Mutating a minibinder against a Cytophagales thioesterase

The target is a thioesterase from Cytophagales: MNQYLRLLWVFFTARFRPACPVLGPCYTSMRVGLTDLDVLRHVNNGVYLSMGDVGRMDLLLRSGLWARLKRDMPFAVVAAETIQFGKSLNLFQRFRIETTVLGWDDRLFYLQQRFLRGEQAVATSVVALRFLRRTGGTVDPHEVLKTAGEPQHSPELPAWIADWSASMRELRQATEPQR

The starting binder is: SEEEEEELRRLAREMGEFFYFILELALKDAPSVEEFRKFAEEALEFVRKHFGEELFEVARRTLERFERENLN

A model of the two together, with the target as the first chain:
């Protein structure tokens, strides 16, 4: 629940901040608060992932995608994330989340999120997302773009994304019962 | 003017819709109805503090409707 007030903030202030392209980049400014810290007074690693939700919603709002998708497919769900940590964020530090859509395949959207202090990325994440219908069920990314009135052909994904997607599939198959 | 009043009504409707969406997410995430209600009160005060009485009234009415539709 700690991110929902940040979501309200980005929604109500979106009209006063520049529009962004559909694929980004979208820059979302934040300051580290007390509820973001762990017992060691560093931003909890899991909280970075939750802060990413705010940046992704900000992109949807400022790109116009939210207005076009909210009726039919309002929920984006994280299927997988990877994150690389560099430097820590400390209490009251200001930072920005840079959100960029890398592309999509037949099942997932892939977004990069960089946590920036000035021009330095202190953490970098790639998130695999799917959209859900209001009634439930996953929506093909091509249908999401069609509904939004956007080109359905994905930008070329970085090669390592295909490797990551294959590895995730392999992991799931290795954990499923055989026979 | 009539155009300005129409635009204000449209903005209020859009804000109510987003607040309803946030309440949907919060209800799914909440460990109990009591925790959801604590959040909802906090969210109303947040709107009043930062965005003023008009948007607070929109949020308050939206919460009343949300509770009728989802909590009884």
């Amino acid at each position: 629940m700690n991110q929902y007030l940040r979501l309200l903030w980005v929604f109500f202030t979106a009209r006063f901040r520049p529009a962004c392209p559909v694929l980004g980049p979208c820059y979302t400014s934040m300051r580290v608060g007390l509820t973001d810290l762990d017992v060691l007074r560093h931003v909890n690693n899991g909280v970075y992932l939750s802060m990413g939700d705010v940046g992704r919603m900000d992109l949807l709002l400022r790109s116009g995608l939210w207005a076009r998708l909210k009726r039919d497919m309002p929920f984006a769900v994280v299927a997988a994330e990877t994150i690389q940590f560099g430097k820590s964020l400390n209490l009251f530090q200001r930072f920005r989340i840079e959100t960029t859509v890398l592309g999509w395949d037949d099942r997932l959207f892939y977004l990069q999120q960089r946590f920036l202090r000035g021009e330095q990325a202190v953490a970098t994440s790639v998130v695999a997302l799917r959209f859900l219908r209001r009634t439930g069920g996953t929506v093909d990314p091509h249908e999401v773009l069609k509904t939004a009135g956007e080109p359905q052909h994905s930008p070329e994904l970085p090669a390592w994304i295909a490797d990551w997607s294959a590895s995730m599939r392999e992991l799931r198959q290795a954990t499923e019962p055989q026979r | 003017s009539e155009e300005e009043e129409e635009e204000l009504r449209r903005l209020a409707r859009e804000m109510g819709e987003f607040f309803y969406f946030i309440l949907e997410l919060a209800l799914k995430d909440a460990p109990s109805v009591e925790e959801f209600r604590k959040f909802a009160e906090e969210a109303l005060e947040f709107v009043r503090k930062h965005f003023g009485e008009e948007l607070f009234e929109v949020a308050r009415r939206t919460l009343e409707r949300f509770e009728r539709e989802n909590l009884n």

All structures and binding effects here are computed rather than measured, and may be mistaken.

Trial 1. Under F51R, the interface with the target is predicted to become much weaker. In the starting design, our first parent, F51 on helix 2 lies against target W9 and F12. Arginine still reaches F12 and hydrogen bonds to its backbone, but it leaves W9, and binder L55 comes off F12. A charged group is probably a poor trade for a ring in this aromatic patch, and F51 stays.

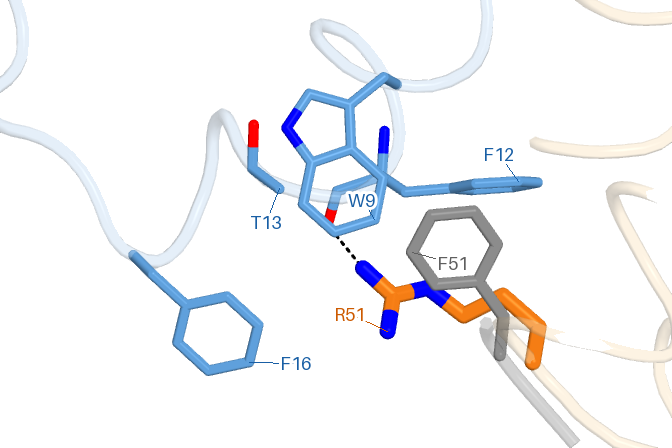
F51R beside target W9, F12, T13 and F16, with the old side chain gray, the new one orange and target residues blue. Only one of the repeated predictions is pictured each time, with dashes for its possible hydrogen bonds; the text follows the consensus of the predictions, so the two can differ.

Trial 2. The complex with the binder bearing L11F is predicted to be tighter than with the parent. The leucine, on helix 1, only grazes target R15, whereas phenylalanine rests against target F11, F12 and R15. The larger, flat side chain seems to cover aromatic surface that leucine cannot reach. This design becomes the parent.

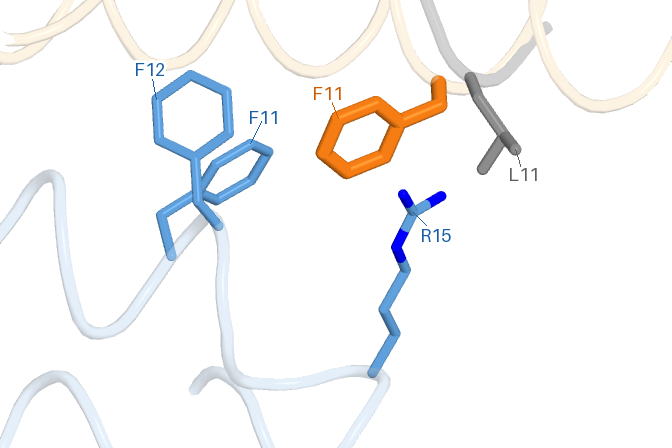
L11F with target F11, F12 and R15.

Trial 3. Once D29L is introduced, predicted binding becomes far weaker. D29 on binder helix 1 hydrogen bonds to target Y4, which a leucine side chain cannot do. Losing that bond may be the cause, but the mutant cannot be placed reliably enough to tell. D29 is kept.

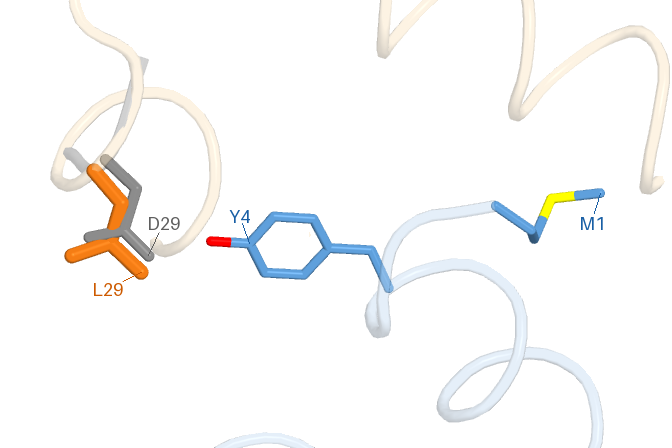
D29L near target M1 and Y4.

Trial 4. Under E14F/F21L, the modelled interface weakens sharply. On helix 1, the new F14 meets target F11, W66, A67 and K70, where glutamate made little contact. L21, however, keeps target W66 and F75 while giving up M57 and P74, and binder I22 loses target Y4. Underfilling the hydrophobic site around position 21 may outweigh the added ring, though the mutations are not tested separately. Neither is kept.

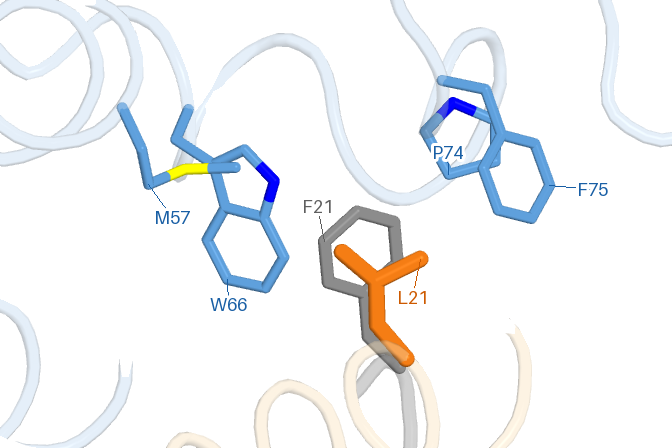
F21L among target M57, W66, P74 and F75.

Trial 5. The binder bearing F21W/I22N is expected to form a looser complex than the parent. W21 retains the contacts with target M57, W66, P74 and F75 and adds a hydrogen bond to the P74 backbone. Next door, N22 bonds to the backbone of target Y4 but loses isoleucine's contact with L7. Burying a polar amide could cost more than these bonds return, or tryptophan could be too bulky. The parent stands.

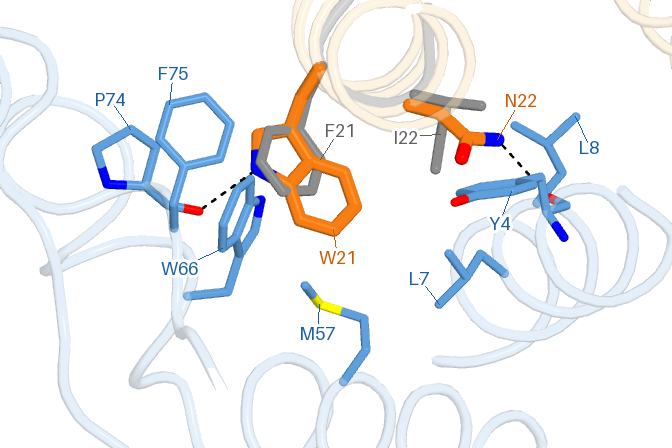
F21W/I22N with target Y4, L7, L8, M57, W66, P74 and F75.

Trial 6. Once M15F/A26K is introduced on helix 1, the design becomes a tighter binder in the prediction. Methionine touched target F11 and F12, while F15 settles on F11 alone, and K26 lies against target Y4 as alanine did. Binder F51 gains target L8, and binder V47 loses target F12. Ring-to-ring packing at position 15 is a plausible reason, but this trial cannot divide the credit. Both mutations are carried forward.

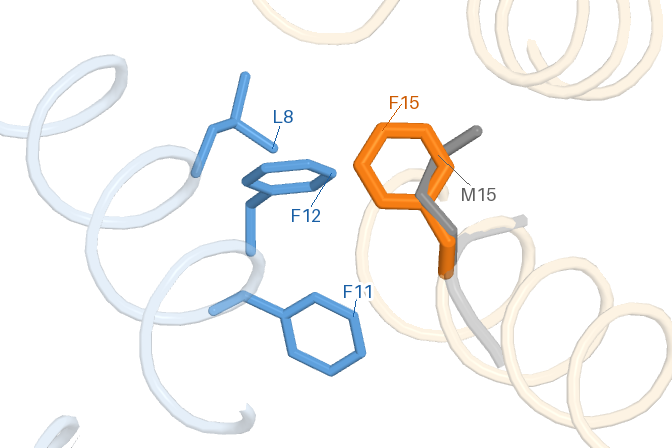
M15F beside target L8, F11 and F12.

Trial 7. Under F18M/F39M, the computed interface becomes far weaker. In the parent, F18 on helix 1 nests among target L7, L8, F11, M57, L61 and W66, and F39 on helix 2 touches target Y4. Flexible methionines may fill these spaces less well than rigid rings, although the mutant has no dependable modelled arrangement to check. Both phenylalanines stay.

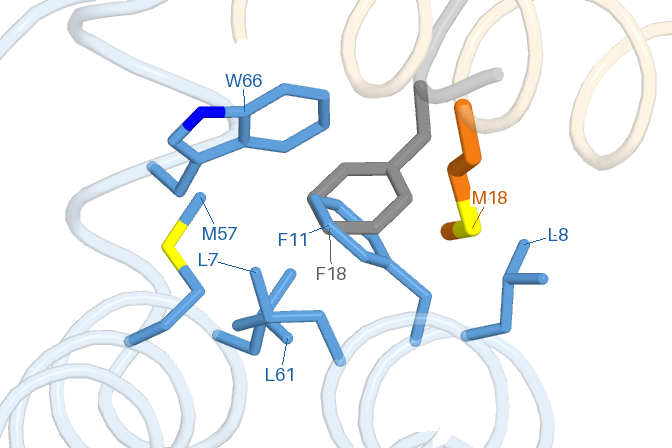
F18M among target L7, L8, F11, M57, L61 and W66.

Trial 8. With the binder bearing L8E, the predicted complex is about as tight as the parent's. This helix 1 leucine only brushes target R15, and glutamate forms a salt bridge with it. Water competes well for charges at the edge of an interface, which may explain why the pair adds so little. The mutation is not kept.

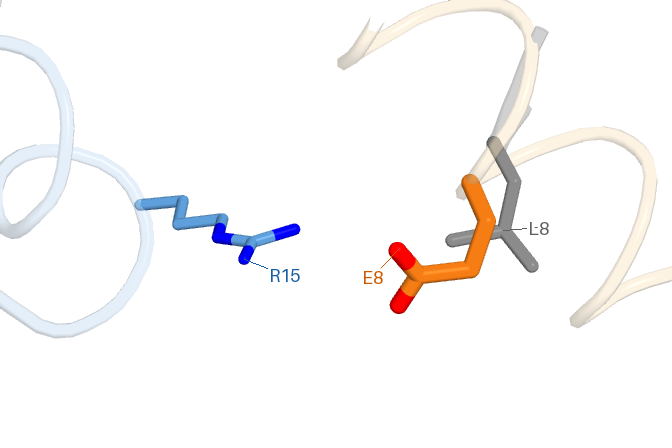
Binder mutation L8E next to target R15.

Trial 9. Once F11Y is introduced, the binder is expected to hold neither more nor less tightly. Tyrosine keeps the packing against target F11 and R15, and exchanges packing on target F12 for a hydrogen bond to its backbone. Either ring appears to serve here, and the parent keeps phenylalanine.

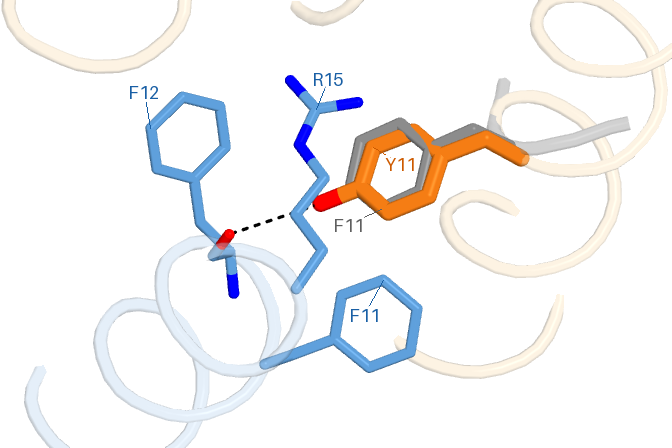
Binder mutation F11Y with target F11, F12 and R15.

Trial 10. Under F18I/E24D, the interface is predicted to weaken greatly. I18 reaches only target F11 and F12, abandoning L7, L8, M57, L61 and W66, and binder F11 and F15 both slip off target F11. Further along helix 1, the shorter D24 loses the salt bridge to target R134 and most of its contact with F75, which binder L25 also leaves. The vacated hydrophobic pocket looks the likelier cause, though D24 may contribute. Both mutations are dropped.

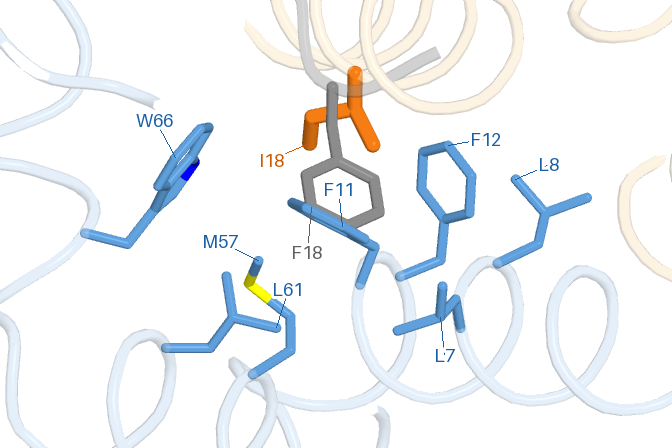
F18I with target L7, L8, F11, F12, M57, L61 and W66.

Trial 11. The complex with the binder bearing V47L is modelled as looser than with the parent. Either side chain at this helix 2 position hardly reaches target L8, so the effect is probably indirect. Binder F46 and F51 lose target L8 and binder F18 loses target L7, suggesting that the larger leucine nudges its neighbors out of place. V47 remains.

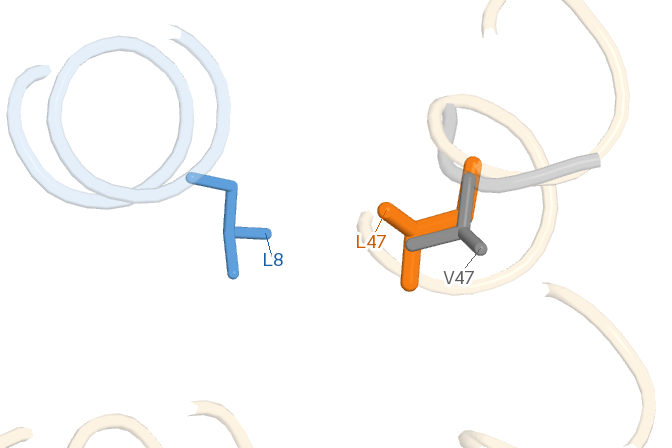
V47L near target L8.

Trial 12. Once E24R is introduced, predicted affinity is essentially unchanged. Arginine gives up the salt bridge to target R134 and only skims F75, where glutamate packed. Since even a charge reversal is tolerated, that bridge seems to matter little, which points further toward F18I as the problem in trial 10. The parent keeps E24.

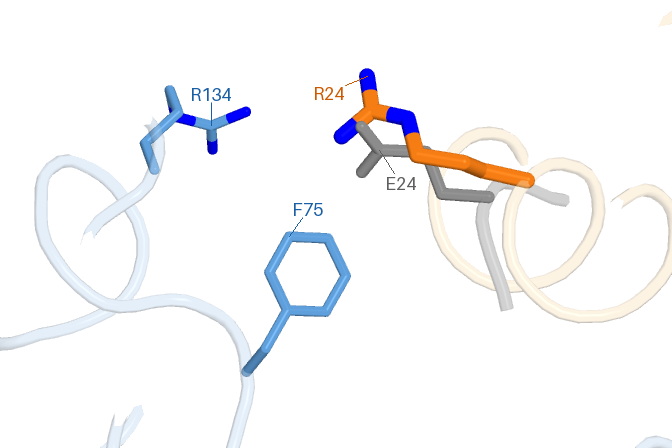
E24R beside target F75 and R134.

Trial 13. Under F18W/K28Y, the modelled interface becomes much weaker. W18 hydrogen bonds to the backbone of target L7 but no longer packs against L7 or L8, and binder F21 shifts from target P74 to M73. Y28 on helix 1 lies against target F75 and V77, where lysine had only a glancing contact with F75. Tryptophan may fit the pocket too poorly for these additions to compensate. Neither mutation is kept.

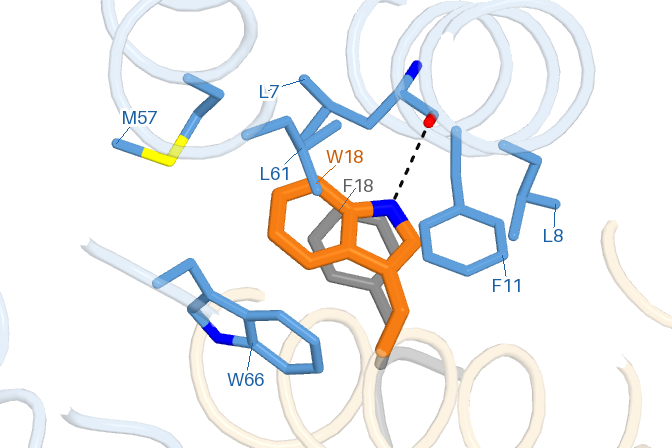
F18W among target L7, L8, F11, M57, L61 and W66.

Trial 14. The binder bearing F51M gives a complex predicted to be about as tight as the parent's. Methionine covers target L8, W9 and F12 as the ring does, although binder F46 loses L8. Set beside F51R, this suggests that the position needs hydrophobic bulk but not necessarily a ring. The parent is unchanged.

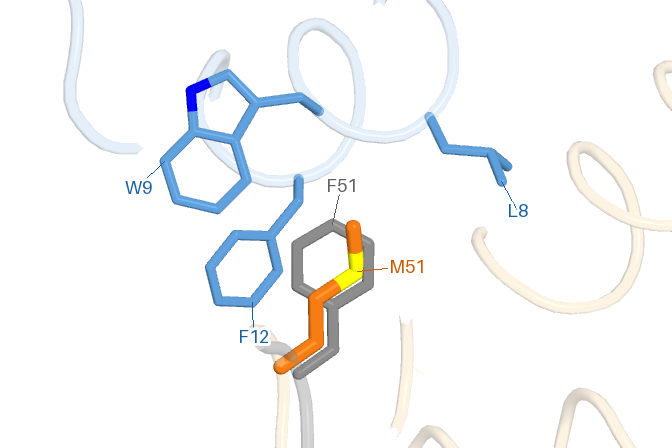
F51M with target L8, W9 and F12.

Trial 15. Once E7A/H50N is introduced, computed binding stays about level. Position 7 on helix 1 has no lasting contact with the target as either residue. On helix 2, asparagine loses most of histidine's packing against target W9, so that contact appears dispensable. The pair is not carried forward.

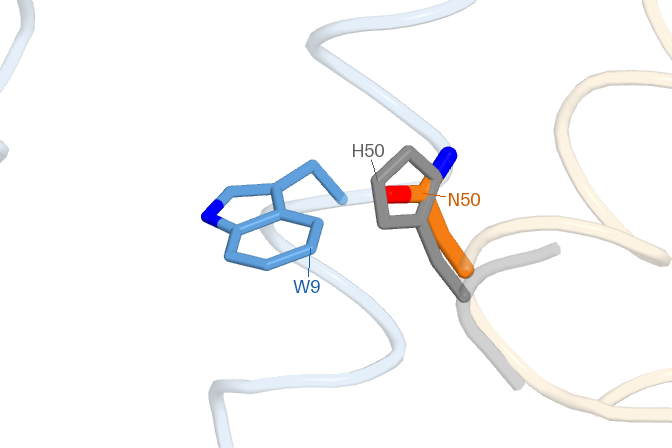
H50N beside target W9.

Trial 16. Under K26A/F51M, the interface is expected to become neither stronger nor weaker. A26 still touches target Y4, and M51 still covers target L8, W9 and F12. Binder F39 gains target M1 and L5, while binder E24 and F46 lose target F75 and L8, respectively. As F51M alone is neutral, the lysine seems to add little, leaving M15F as the likelier source of the gain in trial 6. The parent stands.

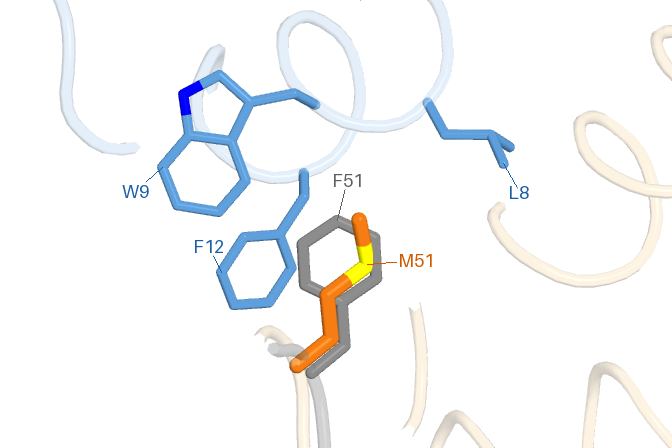
F51M alongside target L8, W9 and F12.

Trial 17. With the binder bearing F15Q, the predicted complex is far looser than the parent's. Glutamine touches target F12 as well as F11, but the binder's own F11 loses both, and binder E24 leaves target F75. New contacts from binder V47 to target F12 and binder F51 to target T13 do not make up for it. A polar amide probably disrupts the aromatic cluster that F15 supports, so F15 stays.

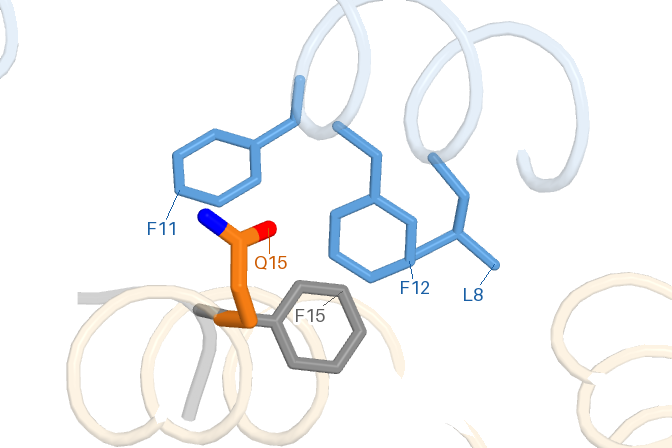
F15Q with target L8, F11 and F12.

Trial 18. Once F18W/K26L is introduced, the design is predicted to bind much more weakly. W18 again hydrogen bonds to the backbone of target L7 and loses L8, while L26 keeps the contact with target Y4. Binder F15 and V47 pick up target L8, binder F39 gains M1, and binder E42 loses L5. Tryptophan is never tested alone, but its presence here and in trial 13 makes it the main suspect. Both mutations are discarded.

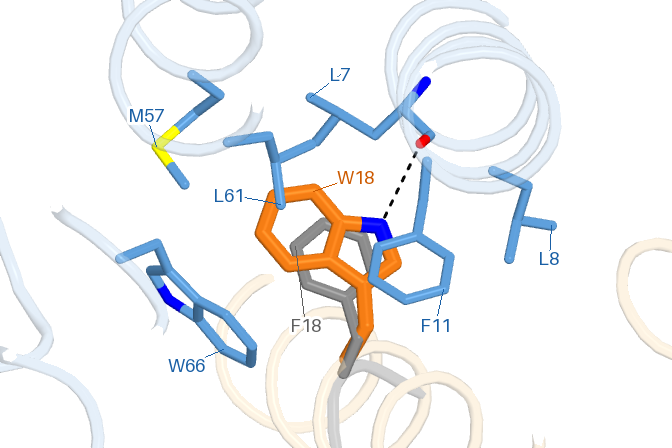
F18W surrounded by target L7, L8, F11, M57, L61 and W66.

The best design is the one from trial 6, which carries L11F/M15F/A26K and is predicted to bind far more tightly than the start, with a confidently modelled interface: SEEEEEELRRFAREFGEFFYFILELKLKDAPSVEEFRKFAEEALEFVRKHFGEELFEVARRTLERFERENLN

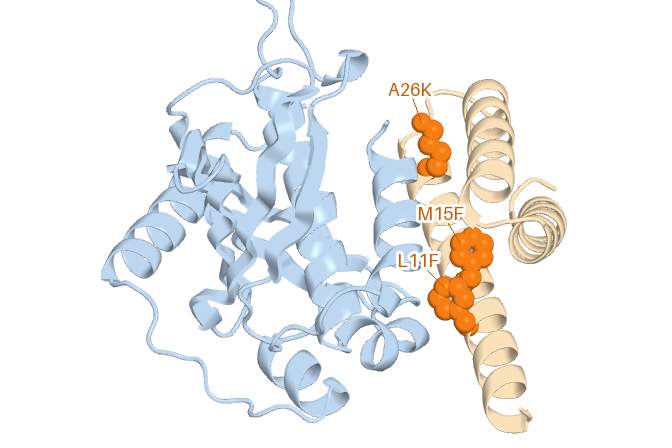
The final complex, with the target pale blue, the binder pale orange and the side chains of L11F/M15F/A26K as orange spheres.

Against this target, the predictions favor a hydrophobic, largely aromatic face on binder helix 1. At its center, F18 fills the pocket of target L7, L8, F11, M57, L61 and W66, and F21 and I22 extend the packing toward target F75 and Y4. Every replacement at these positions comes with weaker predicted binding, though always alongside a second mutation. The gains appear to come from rings facing target F11 and F12: phenylalanine or tyrosine at binder position 11, and phenylalanine at 15.

Around that core, the predictions favor binder D29 for its hydrogen bond to target Y4, a compact valine at 47, and phenylalanine or methionine at 51. Binder positions 7, 8, 24, 26 and 50 look more forgiving, and salt bridges to target R15 or R134 make little difference. They argue against polar or charged side chains at 15 and 51, against shrinking or enlarging the rings at 18 and 21, and against giving up core packing to gain a hydrogen bond.